Q: The target is the transcriptional regulator MraZ from Bacillota.

Target sequence: MAMYGEFTHRVDDKGRVVLPVSMREVLGDKFVIAKSVDSTLKILYLYTRKDWENIIESAARIAAKDRNKAVYVRLLSASGKDTELDSQNRVLIPIELRNYANLGKEAVLLGYNNRVEIWNKESYFSVIPDDSVISEEQAQEYADNVAAILEEIPLA

Starting minibinder: GLSAEERAARLKARALRHAETMFGAQGEEVKEKLRERYSEEEIQELIRQILMIDRYVIRYERAQQ

Here is the predicted structure of the unmutated complex.
Amino acid sequence: MAMYGEFTHRVDDKGRVVLPVSMREVLGDKFVIAKSVDSTLKILYLYTRKDWENIIESAARIAAKDRNKAVYVRLLSASGKDTELDSQNRVLIPIELRNYANLGKEAVLLGYNNRVEIWNKESYFSVIPDDSVISEEQAQEYADNVAAILEEIPLA
Amino acid sequence: GLSAEERAARLKARALRHAETMFGAQGEEVKEKLRERYSEEEIQELIRQILMIDRYVIRYERAQQ
């Protein structure tokens, strides 16, 4: 069981988006919606409250070591909002967050383990076009490259 | 060797670990360290590669249904 999938859903006139069952099973009815504050990619994230708190704590440890990062941590903390599903299993995305992520009439919901990403449809498919197909060999090569980069990063 | 199903399962496990590293509880620390060594363009390319792996796995699993 994982939040693992790619779904294109409508965003209704009030900014509501249906959350697929696989994502609801991990997030529950109440969770956090946040901005991708330190990225050129304007994405919204859904996290469990527990995972969000861990993210904030990790960022706070970084800020304790570097005063220049204290403003960033405050912006990150302020970006998260508690939210919940309605009776139709939809999340309401407030207008300010829809503007941040440039959401139109459709959004791509992408599951990563314990979080959901909500993307502008056109932005998502500009990164990986809908008709793109890579071979298994290419996927393995990408996985090797990603591992080489990420596994070299020391973490406390 | 490994069957296609075994290879896909291993790739999925790798993809999930990469996503947890990049976007999990320590993800902000990981991104800070990446910026010490990599340009924003290189980090965006890393993100693209992660997404392409995920799409491959998602589509493989859908094809098995």

A: Every structure here is a computed model, and every binding outcome is a prediction drawn from those models.

Q: What happens when the binder mutates arginine 7 to glutamine and glutamine 49 to glutamate?

A: The pair is predicted to diminish binding. Gln7 still rests against the target's Glu136 but gives up arginine's salt bridge to it. Glu49 stays against target Tyr142 and loses the hydrogen bond to Asn145. Either missing polar contact could be responsible. The starting sequence remains the working design.

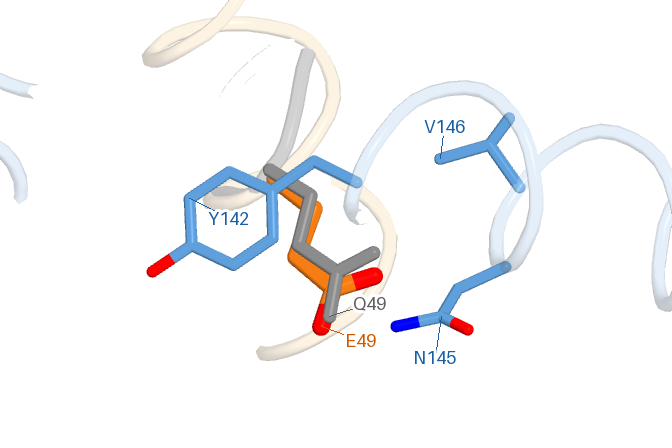
Glutamine 49 to glutamate near target Tyr142, Asn145 and Val146, with the old side chain gray, the new one orange and target residues blue. Here and below, any dashes link polar atoms that lie close in one sampled model; the discussion ignores those that don't recur across predictions.

Q: What about lysine 12 to glutamate with glutamine 44 to methionine?

A: That brings a large predicted loss. In the working design, Lys12 lies against target Tyr4, and Gln44 only grazes target Thr40. The mutant cannot be placed reliably on the target, so its contacts offer no explanation.

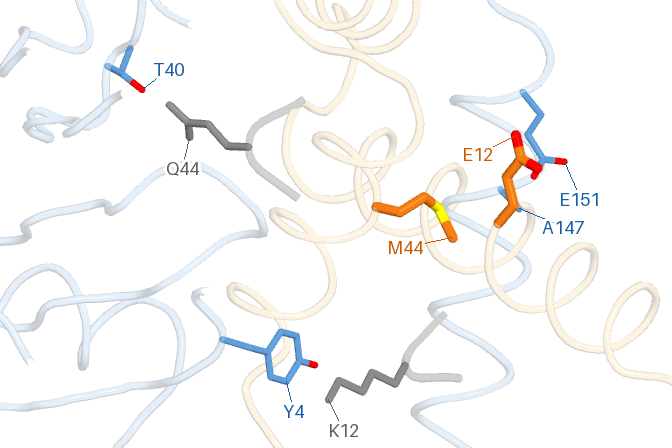
Glutamine 44 to methionine and lysine 12 to glutamate, overlaid on the earlier pose, with target Tyr4, Thr40, Ala147 and Glu151.

Q: And glutamine 26 to serine with isoleucine 53 to threonine?

A: These are predicted to diminish binding sharply. Binder Ile53 packs against target Tyr142 and Ala143, which the smaller, more polar threonine hardly reaches. Binder position 26 goes from faint contacts to no steady ones. Lost hydrophobic packing at 53 seems the likelier cause, though the mutations are not separated.

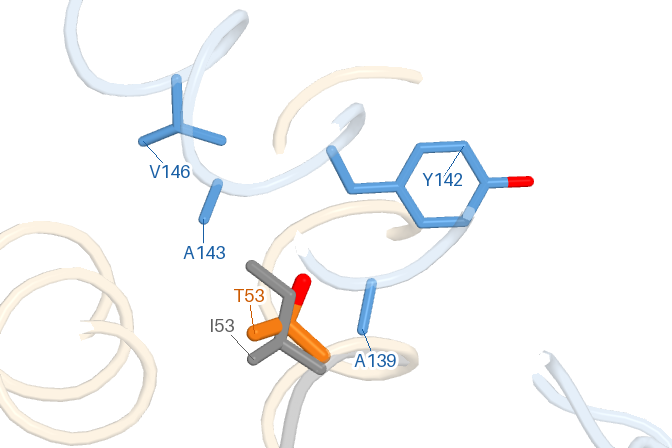
Isoleucine 53 to threonine, with target Ala139, Tyr142, Ala143 and Val146.

Q: How does histidine 18 to asparagine fare?

A: It gives a predicted loss. The binder's histidine ring spans target Ala143, Val146, Ala147 and Leu150, while asparagine keeps only Val146. Binder Arg14 also loses its hydrogen bond to the backbone of target Ala143, suggesting that the first helix sits less snugly.

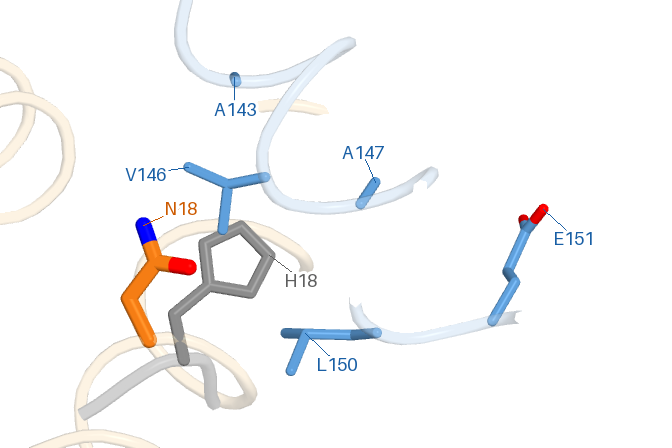
Histidine 18 to asparagine, with target Ala143, Val146, Ala147 and Leu150.

Q: What follows from glutamate 29 to valine plus isoleucine 53 to asparagine?

A: A large predicted loss follows. Binder Glu29 ordinarily meets target Ile62 and Leu155, and Ile53 meets target Tyr142 and Ala143, but the mutant has no dependable pose to compare. Another polar replacement at 53 faring badly fits a need for a hydrophobic side chain, although both come with a second mutation.

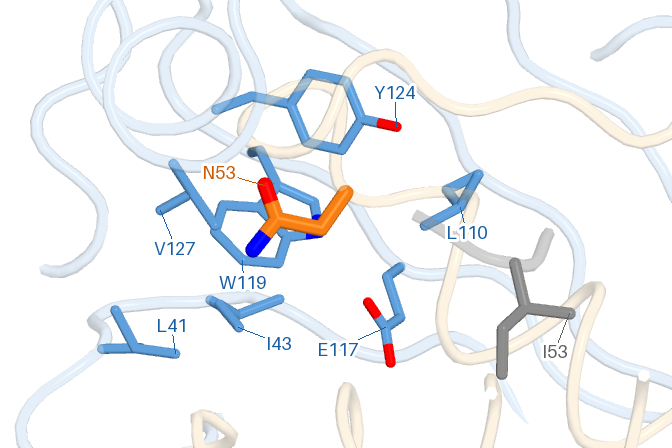
Isoleucine 53 to asparagine, overlaid on the earlier pose, with target residues including Leu41, Leu110, Trp119 and Tyr124.

Q: What about histidine 18 to asparagine together with methionine 52 to phenylalanine?

A: The predicted loss is large, and the starting sequence is still the working design. The mutant's placement is too uncertain to read contacts from. Binder Met52 normally fits among target Ile128, Ser132, Ile134 and Tyr142. Since Asn18 alone costs less, a rigid ring may fit poorly in the space that flexible methionine occupies.

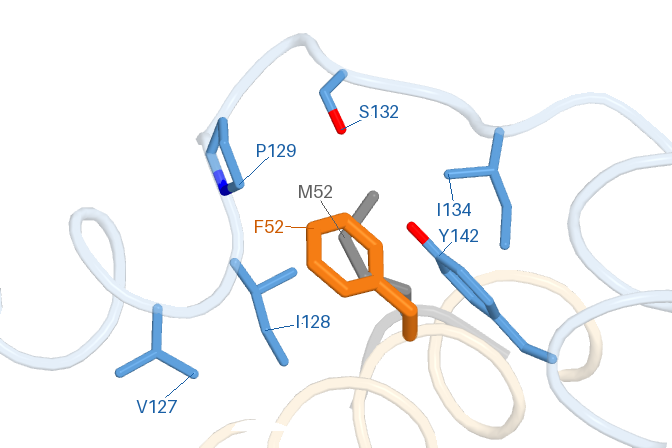
Methionine 52 to phenylalanine, with target Ile128, Ser132, Ile134 and Tyr142.

Q: What does glutamate 32 to leucine do?

A: It is predicted to boost binding, and Leu32 joins the working design. On the binder's second helix, Glu32 forms a salt bridge with target Lys69. Leucine gives that up and leans on target Tyr72. Covering an aromatic surface may be worth more here than an ion pair that competes with water.

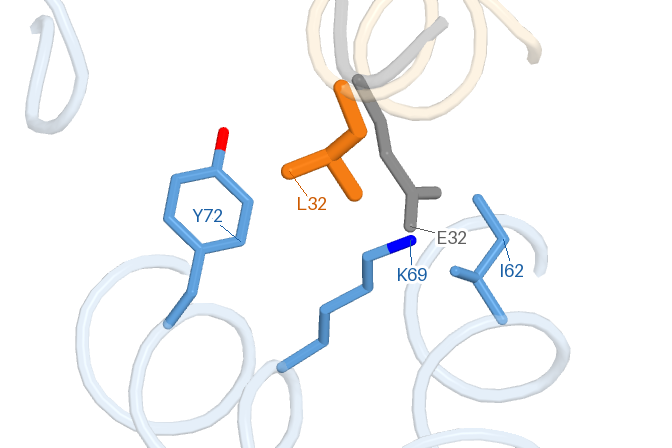
Glutamate 32 to leucine, with target Ile62, Lys69 and Tyr72.

Q: And phenylalanine 23 to aspartate with glutamate 28 to aspartate?

A: This mutant shows a predicted loss. Binder Phe23 lies against target Arg115, whereas Asp23 forms a salt bridge with it and a hydrogen bond to target Tyr47. Asp28 keeps the hydrogen bond to target Tyr72 and remains near the like charge of target Asp38. Binder Met22, Glu29 and Leu32 all lose packing, which the new polar contacts apparently fail to repay.

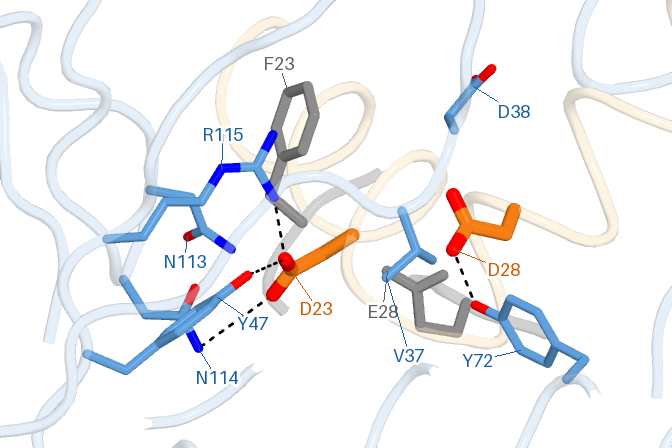
Phenylalanine 23 to aspartate and glutamate 28 to aspartate, with target Asp38, Tyr47, Tyr72 and Arg115.

Q: How about leucine 32 to alanine?

A: That is predicted to diminish binding greatly, so Leu32 stays. Alanine loses the contact with target Tyr72 and finds no steady substitute. Hydrogen bonds from binder Glu28, Arg35 and Asp54 also disappear. With alanine faring so poorly, leucine's advantage probably depends on its reach as well as its nonpolar character.

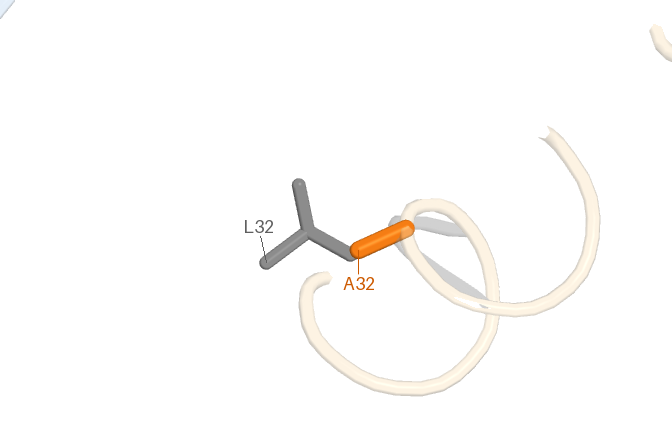
Leucine 32 to alanine, with the old binder overlaid on the new pose and no target residue near enough to draw.

Q: What comes of alanine 19 to histidine?

A: The result is a predicted gain, and His19 is carried forward. Like alanine, it touches target Tyr112, but it also reaches target Glu117 and hydrogen-bonds to it. Binder Glu20 gains a salt bridge with target Arg115, while Met22 and Phe23 lose some packing. A ring that can both pack and hydrogen-bond seems to suit these target strands, which mix aromatic and charged residues.

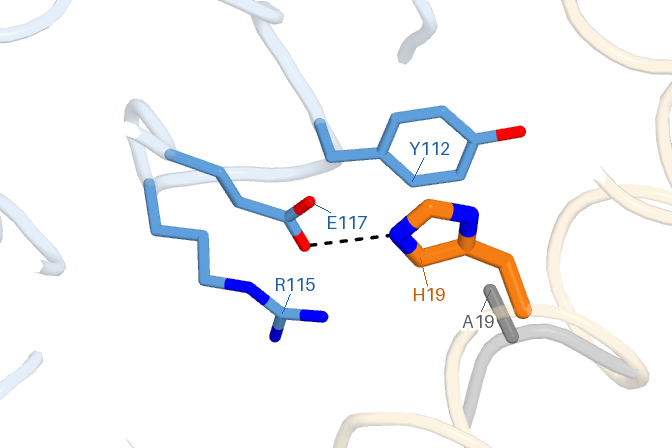
Alanine 19 to histidine, with the old binder overlaid on the new pose beside target Tyr112, Arg115 and Glu117.

Q: And lysine 12 to arginine?

A: Predicted binding is essentially unchanged, and the working design keeps Lys12. Both side chains merely brush the start of the target chain around Met1 and Ala2. The swap preserves the charge and adds no firm contact of its own, which may be why it matters so little.

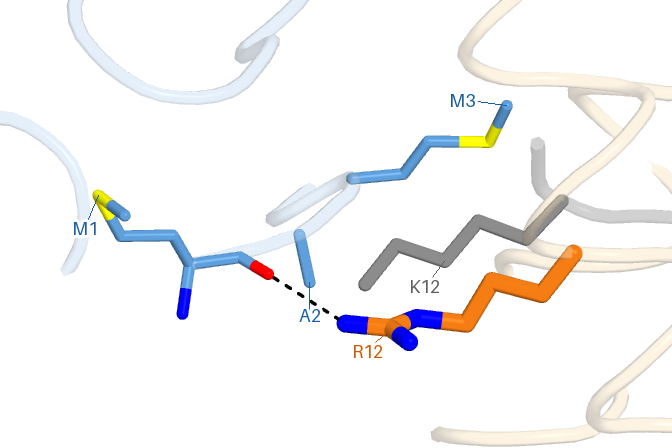
Lysine 12 to arginine, with target Met1, Ala2 and Met3.

Q: What happens with histidine 18 to asparagine and leucine 51 to arginine?

A: Together they are predicted to boost binding, and both enter the working design. Binder Leu51 sits against target Trp119, Tyr124, Val127 and Ile128. Arginine retains all but Tyr124 and adds a salt bridge to target Glu117, which binder His19 releases. Asn18 again touches only target Val146. Because Asn18 alone is a predicted loss in the starting design, Arg51 is the likelier source of the gain, supplying a long stem for packing and a charged tip.

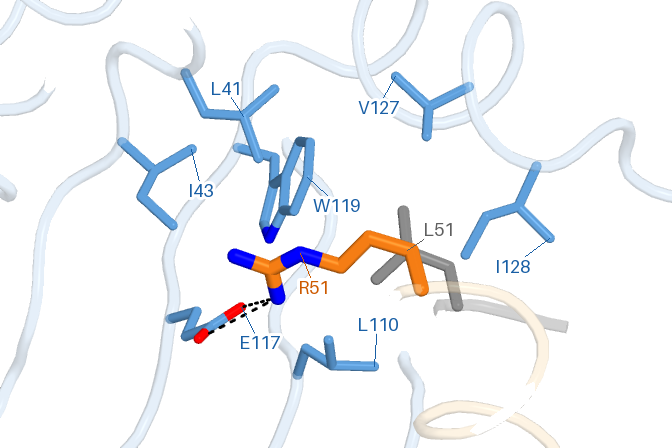
Leucine 51 to arginine, with target Glu117, Trp119, Val127 and Ile128.

Q: How does tyrosine 56 to tryptophan fare?

A: It leaves predicted binding about level, so Tyr56 stays. Tryptophan covers target Ile134, Glu136 and Ala139 as tyrosine does, missing only Ser135. This patch appears to accept either aromatic ring, with no reward for extra bulk.

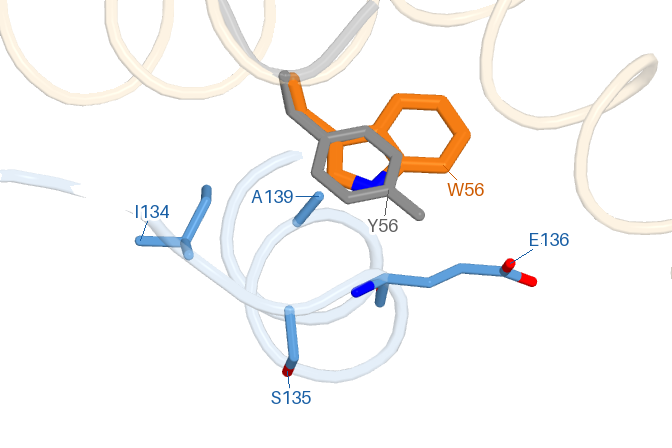
Tyrosine 56 to tryptophan, with target Ile134, Ser135, Glu136 and Ala139.

Q: What about arginine 51 to glutamine?

A: This single mutation causes a large predicted loss. Glutamine cannot form the salt bridge to target Glu117 and only skims Trp119 and Ile128. Binder His19 also loses a hydrogen bond to target Arg115. The result supports keeping Arg51, since a shorter, neutral, polar side chain seems to replace neither its charge nor its packing.

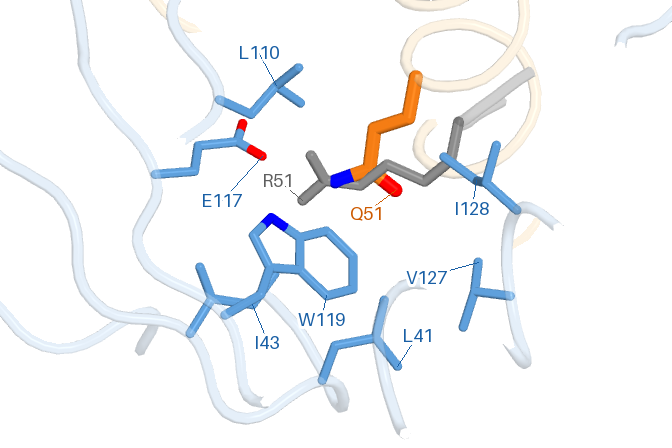
Arginine 51 to glutamine, with target Leu41, Glu117, Trp119 and Ile128.

Q: And leucine 16 to glutamate with arginine 51 to leucine?

A: That combination is predicted to diminish binding. Binder Glu16 keeps leucine's contact with target Asn113 and adds Ala2 and Tyr112. Leu51 packs into the target's hydrophobic patch around Trp119 but lacks the salt bridge to Glu117, which bonds to binder His19 again. Retained packing may explain why this costs less than glutamine at 51, though Glu16 clouds the comparison.

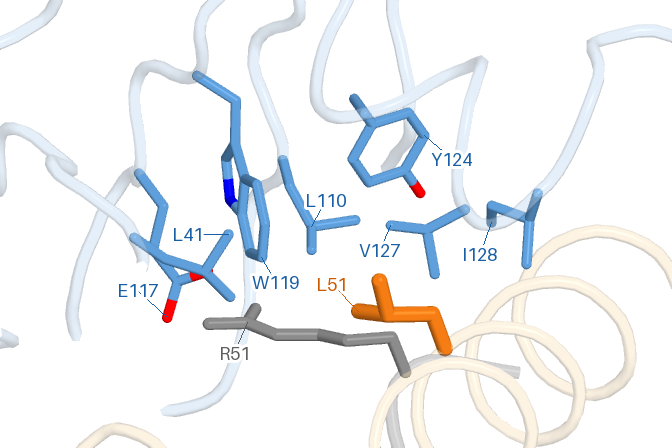
Arginine 51 to leucine, with target Glu117, Trp119, Tyr124, Val127 and Ile128.

Q: What do alanine 15 to phenylalanine and glutamine 26 to valine do?

A: They produce a large predicted loss. Phe15 presses on target Tyr112, which alanine scarcely touches, while Val26 gives up glutamine's contact with target Lys69. Binder His19 loses its bond to target Arg115, and Phe23 leaves target Asp38 and Leu41. The added ring may displace its neighbors, or valine may suit the helix poorly, but this mutant cannot distinguish the two.

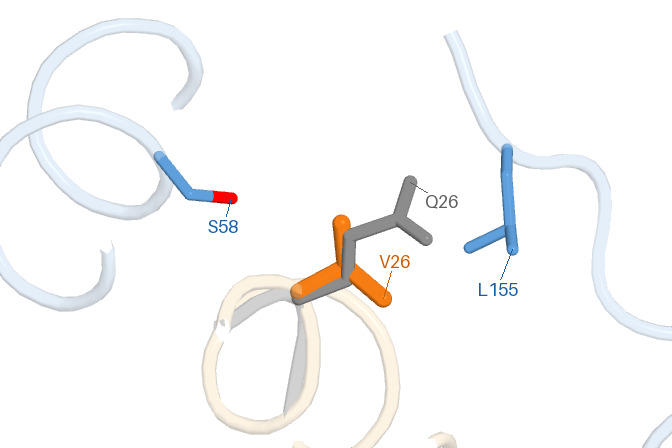
Glutamine 26 to valine, with the old binder overlaid on the new pose beside target Ser58 and Leu155.

Q: How about lysine 12 to tyrosine with lysine 31 to glutamine?

A: These are predicted to diminish binding steeply, and neither is kept. Tyr12 loses lysine's contact with target Tyr4. Gln31 hydrogen-bonds to target Thr40 but forfeits the salt bridge to target Asp38. That charge may matter because binder Glu28 also lies near Asp38 in the working design, although the mutation at 12 could share the blame.

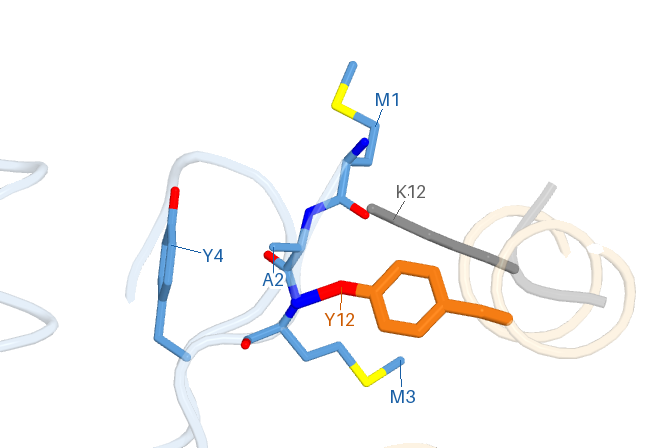
Lysine 12 to tyrosine, with target Met1, Ala2, Met3 and Tyr4.

Q: Which design comes out best overall?

A: It is the working design carrying histidine 18 to asparagine, alanine 19 to histidine, glutamate 32 to leucine and leucine 51 to arginine. It shows a large predicted gain over the start, and its interface is modeled with confidence.

Final sequence: GLSAEERAARLKARALRNHETMFGAQGEEVKLKLRERYSEEEIQELIRQIRMIDRYVIRYERAQQ

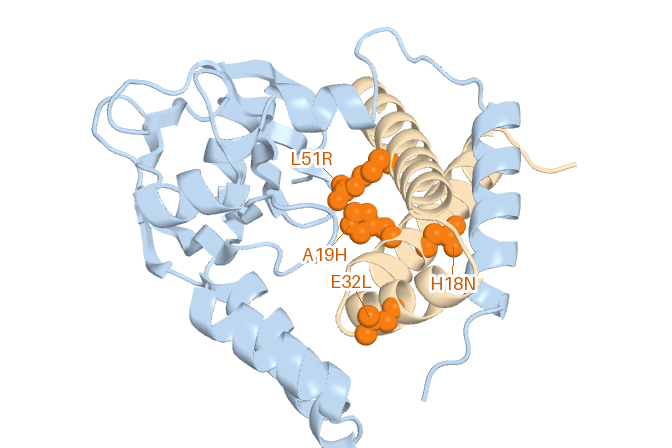
The whole final complex, with the target pale blue, the binder pale orange and side chains that differ from the start as orange spheres.

Q: What does this target want from a binder?

A: The predictions favor hydrophobic packing supported by well-placed charges, much of it from the binder's third helix. The clearest preference is for arginine at 51, which lies against target Trp119, Val127 and Ile128 while pairing with Glu117. Nearby, they favor flexible methionine at 52, hydrophobic isoleucine at 53, and either tyrosine or tryptophan at 56. Binder Leu46, Ile50 and Ile58 add packing, and Asp54 and Arg55 add polar bonds, though no mutant tests them.

On the other helices, the predictions favor histidine at 19 beside target Tyr112 and Arg115, and leucine at 32. Leu32 has no firm target contact in the final model, so the reason for its benefit remains uncertain. The salt bridges from binder Arg7 to target Glu136 and from binder Lys31 to target Asp38 look worth keeping, on evidence from paired mutations. Asn18 is carried along with no benefit shown for it alone.

The predictions argue against alanine at 32 and glutamine at 51 and, less directly, against polar residues at 53, phenylalanine at 52 and aspartate at 23. They tend to favor a new polar contact when the side chain making it also preserves its packing.